The target is a bacterial DUF2171 domain-containing protein, or possibly one domain of it. Its binding site spans strands, loops and a bit of helix, with a hydrophobic patch bordered by charged side chains. The binder is a helical minibinder of 94 residues.

Target sequence: MHVPEDVHVGRVDHVEGKYLKLTKTDSDDACHHWVPLDWVEKVTDQGVFLNKNVEEFLWGRLDEEPKH

Starting binder: SLYAREILRLLPLFRTPRERIVANNVLNALEAAENGESDETFNIIAELALELLEDLREEAERAGDEEVREAAEITLELFRLEVRRVREIRRAQQ

The predicted pose of the binder on its target:
Amino acid sequence: MHVPEDVHVGRVDHVEGKYLKLTKTDSDDACHHWVPLDWVEKVTDQGVFLNKNVEEFLWGRLDEEPKH
Amino acid sequence: SLYAREILRLLPLFRTPRERIVANNVLNALEAAENGESDETFNIIAELALELLEDLREEAERAGDEEVREAAEITLELFRLEVRRVREIRRAQQ
């Protein structure tokens, strides 16, 4: 299990099917992104904490709404 | 609560890395309720945990892993009751 390096990777908009939709206001490119639910280690009022490092997040996040 | 207590007794039955991801998210939801996280945050983590539990139950069923399937099913039922209980308490405090 990898702990993020105190890097804020996003803020939750809502759960959407089997994905977590992230707000664009906290994203590095001002776009919505989606991550699989099982990437989530913890959610608090401070943000989303993943069990993936920054590289894994950037490579694996979706830039478009996932299909069902 | 009695539901949360029973859920905590079941979580150690989840042992593989995939299963532990699910257990940790269930635990996070229970902690969010106790720690007074906002309703928005609690609802998000609760819905996330529910989806993960449902997925785990289905995966265990397909794999024939009855121990994990049953543990996931019971945890799911208890967790739904706990989420309802927490929402009712929060609504009554408003």

The binder's second helix lies along target D38, V40, K42 and V43, the following loop meets target T44 and D45, and the third helix covers target V12, V15, L37, V40 and V43. Every structure and binding outcome here is computed, not measured. Each trial alters the working design, the best variant so far, and is compared with it.

What does N28A do to the second helix, where binder N28 rests against target K42 and hydrogen-bonds to the backbone of target V43? Predicted affinity falls, and N28 stays. The variant has no reliable placement on the target, but alanine cannot make a side-chain hydrogen bond, which may explain the loss.

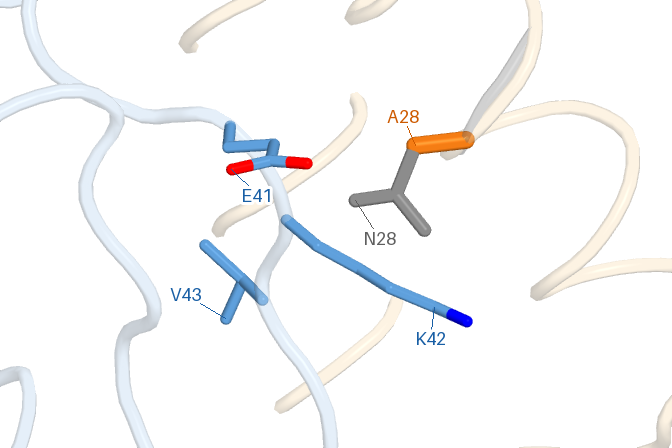
N28A laid onto the earlier pose, with the old side chain gray, the new one orange and target E41, K42 and V43 blue. Dashes in these pictures mark polar contacts in a single prediction; a bond that most other predictions lack is treated as absent in the text.

How about N28V+L48F, which changes that same asparagine and the third-helix leucine touching target L37 and V40? The pair is predicted to bind worse and is dropped. Its position on the target is uncertain, and either the missing amide or the bulky ring could be responsible.

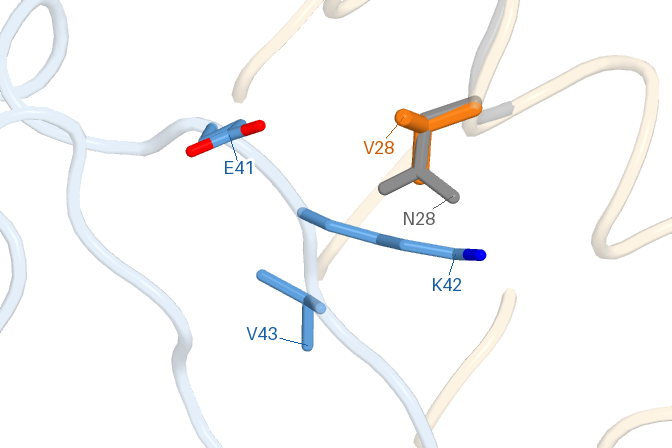
N28V laid onto the earlier pose beside target E41, K42 and V43.

Can tyrosine, in N28Y, take over the asparagine's contacts with target K42 and V43? The predicted effect is negative, leaving the working design unchanged. No dependable complex emerges, though a large ring is plausibly a poor substitute for a compact amide beside the target backbone.

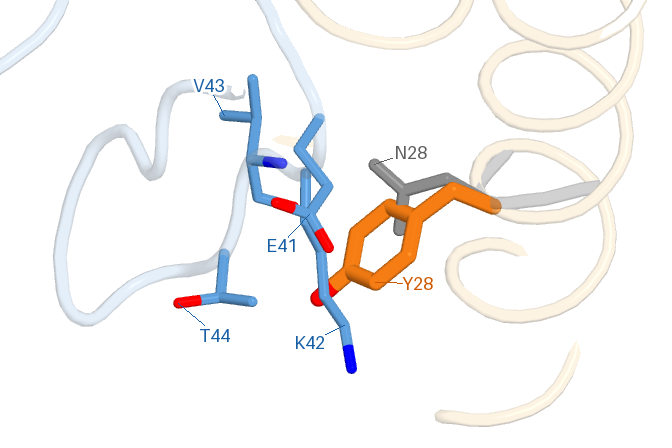
N28Y laid onto the earlier pose near target E41, K42, V43 and T44.

What happens with T41F, replacing a third-helix threonine that touches target V43 and T44 and hydrogen-bonds to target D45? Predicted affinity falls, so threonine remains. The new contacts cannot be read with confidence, but phenylalanine lacks the hydroxyl and probably needs more room.

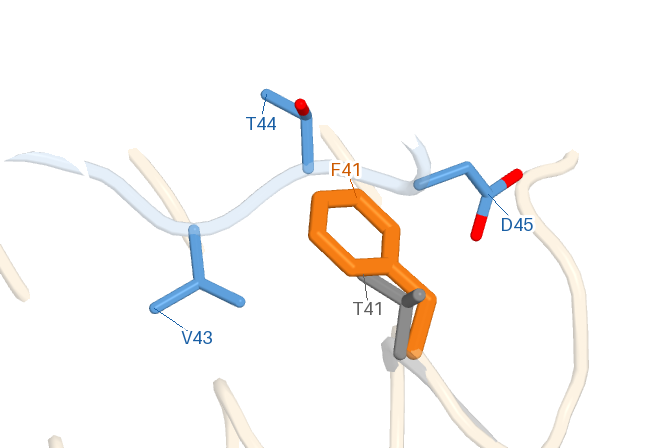
T41F laid onto the earlier pose beside target V43, T44 and D45.

Binder E51 leans on target L37 from the third helix, so what follows from E51V? Predicted affinity rises, and this becomes the working design. Valine still touches target L37, and probably suits that greasy neighbor better than a charged group does. Elsewhere, binder N24 and N28 gain hydrogen bonds to the backbone of target E41, N28 lets go of target K42 and V43, and binder D55 settles against target K18.

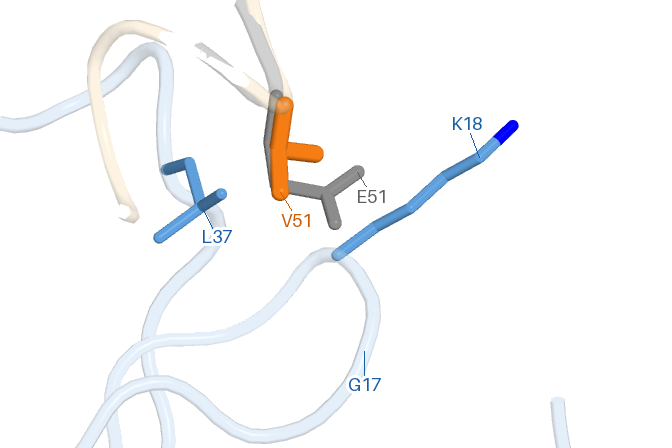
E51V with target G17, K18 and L37.

Does T41L, an aliphatic substitution, suit the threonine's place beside target V43, T44 and D45? It is predicted to bind far worse and is set aside, with no trustworthy bound arrangement. Leucine and phenylalanine both add bulk and remove the hydroxyl, suggesting that small size, hydrogen bonding or both matter here.

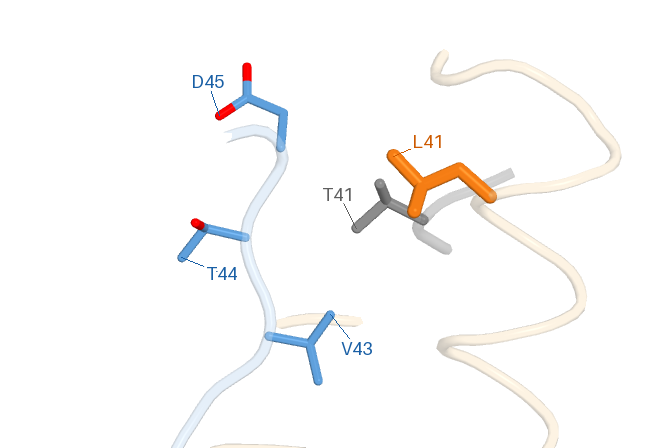
T41L with target V43, T44 and D45.

What comes of S38Y+I45M, when the binder's loop serine hydrogen-bonds to target D45 and its third-helix isoleucine touches target V43? Predicted affinity falls sharply, and neither substitution is kept. The binder's placement is unresolved. Crowding by the ring or the longer methionine is possible, but this trial cannot separate them.

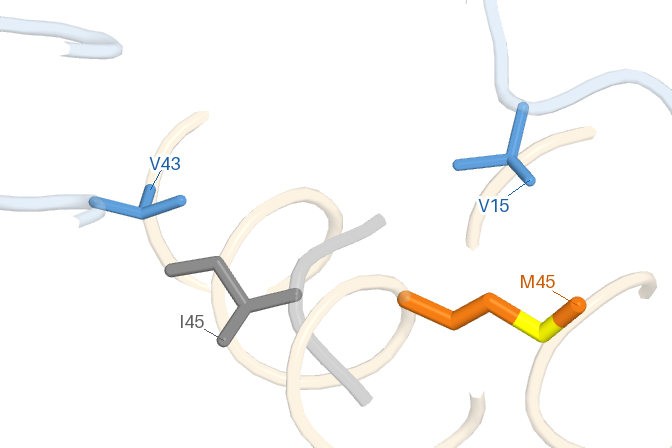
I45M with target V15 and V43.

Binder E37 hydrogen-bonds to the backbone of target D45 while sitting near its negative charge, and binder V51 touches target L37. How does E37R+V51Q fare? The predicted effect is strongly negative, and the pair is discarded. Without a credible complex the cause stays open: arginine might relieve repulsion yet disturb the loop, while glutamine puts a polar group back beside the target leucine.

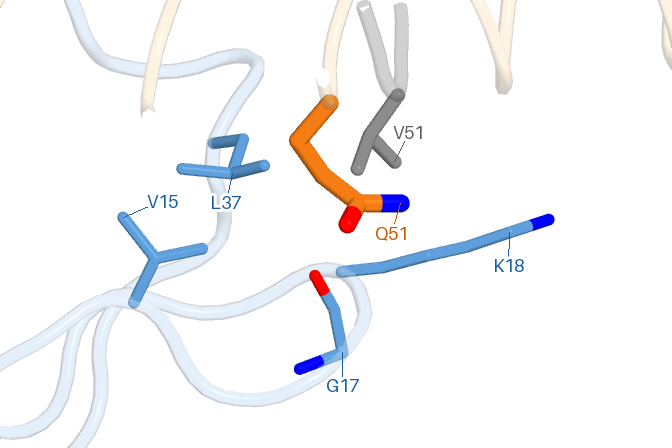
V51Q with target V15, G17, K18 and L37.

What if S38R puts a positive charge in place of the serine that hydrogen-bonds to target D45? Predicted affinity is about the same, so the working design keeps serine. Arginine lies against target D45 without forming a salt bridge, and the loop's hydrogen bonds to that residue disappear. Binder T41 also trades packing with target V43 for target D45, so gains and losses may cancel.

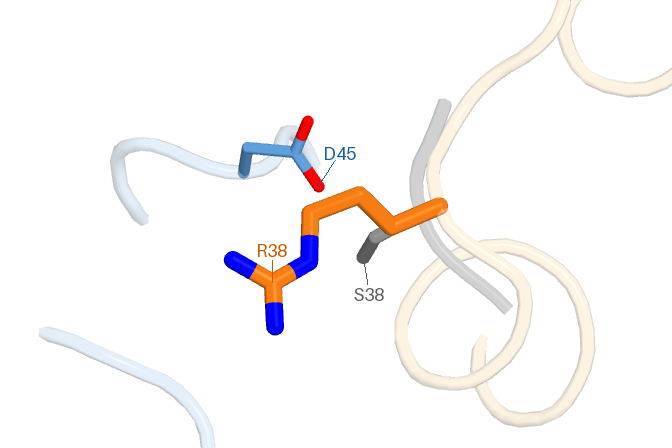
S38R with target D45.

Where does E37Y+D55R lead, given that binder E37 bonds to the backbone of target D45 and binder D55 forms a salt bridge from the third helix to target K18? This variant is predicted to bind much worse and is left behind. Its docking is uncertain. Arginine facing lysine could well be repulsive, although the tyrosine may share the blame.

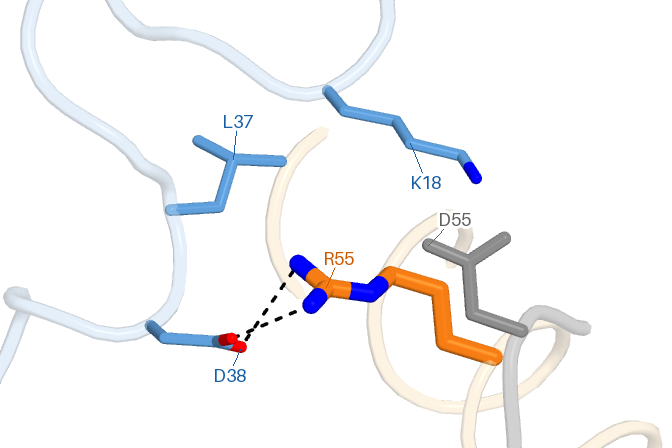
D55R with target K18, L37 and D38.

Does moving a side-chain branch matter, as L48I does to the binder leucine against target L37 and V40? The predicted effect is positive, and I48 joins V51 in the working design. Isoleucine keeps both contacts and also reaches target L20. Its shape, branched close to the backbone, may fit this hydrophobic patch better.

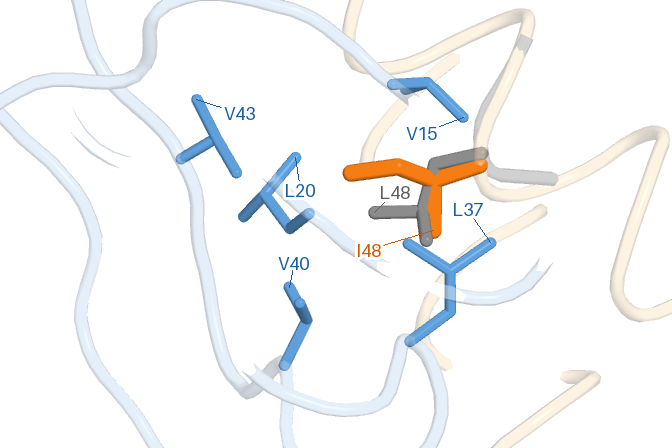
L48I with target V15, L20, L37, V40 and V43.

And if I48V trims that isoleucine where it meets target L20, L37 and V40? Predicted affinity hardly changes, and I48 is retained. Valine touches only target L37, so the contacts alone do not explain the result. The branching that valine and isoleucine share may count for more than the reach to target L20.

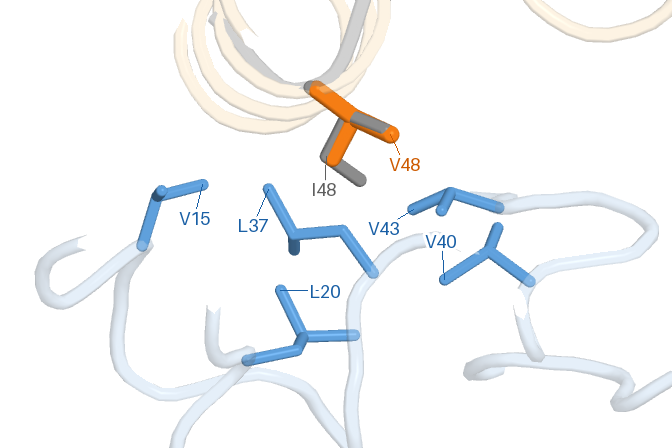
I48V with target V15, L20, L37, V40 and V43.

In the third helix, binder E40 has no steady partner and binder I45 touches target V43. What does E40Y+I45A bring? The pair is predicted to bind better, and both substitutions carry forward. Tyrosine hydrogen-bonds to the backbone of target V12, while alanine still meets target V43. Binder E31 gains a salt bridge with target K42 and binder E37 nestles against target D45, as binder I44 leaves target V12. The new bond, a closer fit over alanine or both could account for the gain.

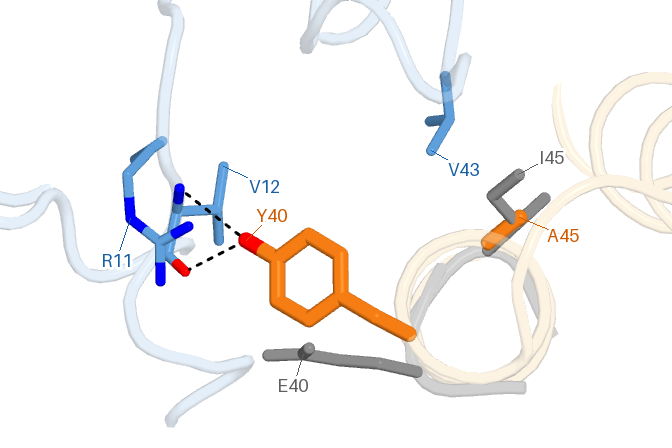
E40Y+I45A with target R11, V12 and V43.

Binder N28 now bonds to the backbone of target E41 and again touches target K42, so how does the longer amide of N28Q do? Predicted affinity falls, and asparagine stays. Glutamine keeps the contact with target K42 but bonds to the backbone of target V43 instead. Binder I44 regains target V12, while binder E31 loses its salt bridge, hinting that the extra length shifts the interface unfavorably.

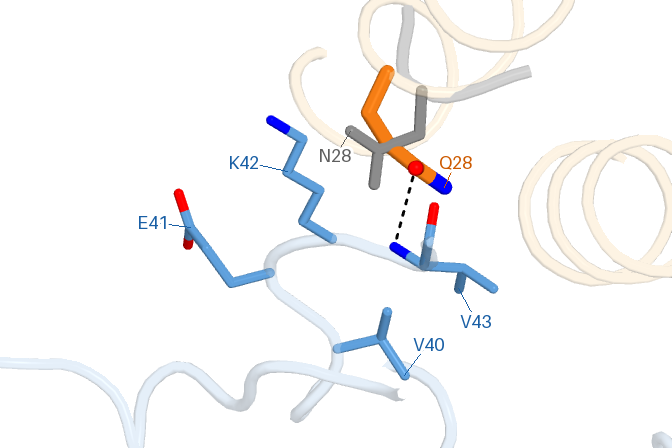
N28Q with target V40, E41, K42 and V43.

What about S38N, at the loop serine that bonds to target D45 through both backbone and side chain? Predicted affinity rises, and N38 enters the working design. Asparagine preserves those bonds and adds packing against target D45, while binder Y40 gains a hydrogen bond to the backbone of target D13. A slightly larger polar group seems to fill the space without sacrificing the bonding.

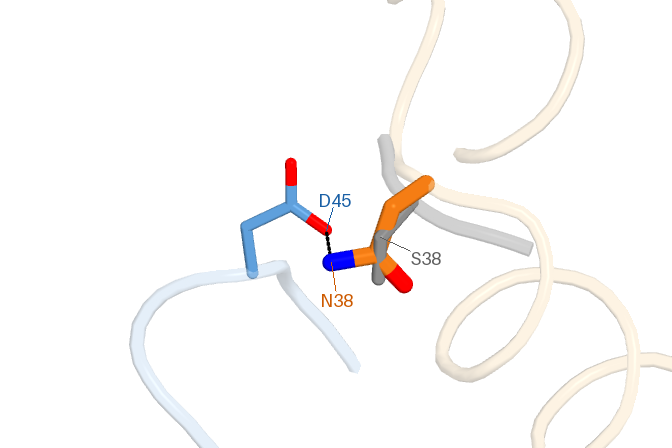
S38N with target D45.

How does D55N play out, neutralizing the binder aspartate that lies against target K18 in a salt bridge? The variant is predicted to bind worse, so D55 remains. Asparagine only grazes the lysine. Since the two side chains are similar in size, the lost charge is the likely cause.

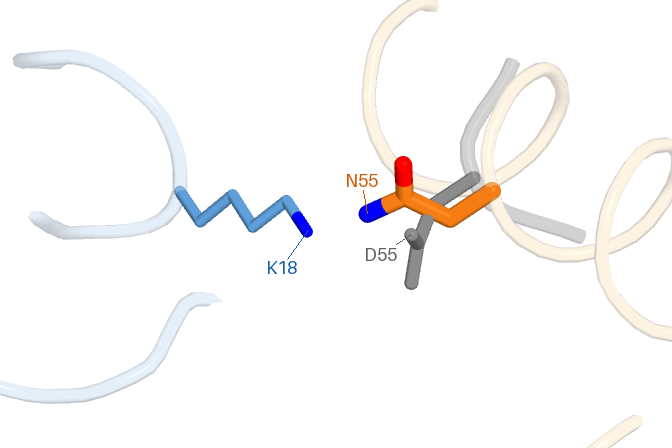
D55N with target K18.

The best design overall carries S38N+E40Y+I45A+L48I+E51V. It is predicted to bind far better than the start, with a confidently modelled interface.

Final binder: SLYAREILRLLPLFRTPRERIVANNVLNALEAAENGENDYTFNIAAEIALVLLEDLREEAERAGDEEVREAAEITLELFRLEVRRVREIRRAQQ

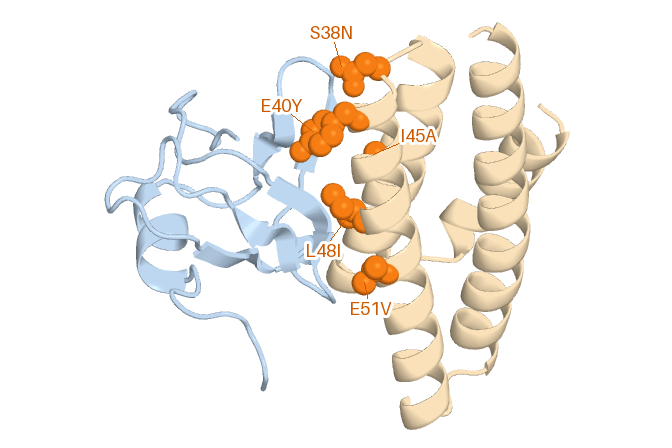
The whole final complex, with the target pale blue, the binder pale orange and the side chains that differ from the start as orange spheres.

Against this target, the predictions favor a compact hydrophobic center with polar contacts around it. Binder position 48 suits isoleucine or valine at the patch formed by target L20, L37 and V40, and position 51 prefers valine to glutamate beside target L37. Alanine at binder 45, over target V43, is favored together with tyrosine at 40, which reaches the backbone of target V12 and D13, though neither is tested alone.

Around target D45, the predictions favor small hydrogen-bonding side chains: asparagine at binder 38 and threonine at 41. Binder N24, N25 and N28 bond to the backbone of target V40 and E41, and asparagine outranks every alternative tried at 28. Binder 55 needs a negative charge opposite target K18. The salt bridges from binder R18 to target D38 and binder E31 to target K42 follow the same pattern, but those positions are never varied. The changes to avoid are bulky hydrophobic groups at binder 41, removing or lengthening the amide at 28, and giving up the acid at 55.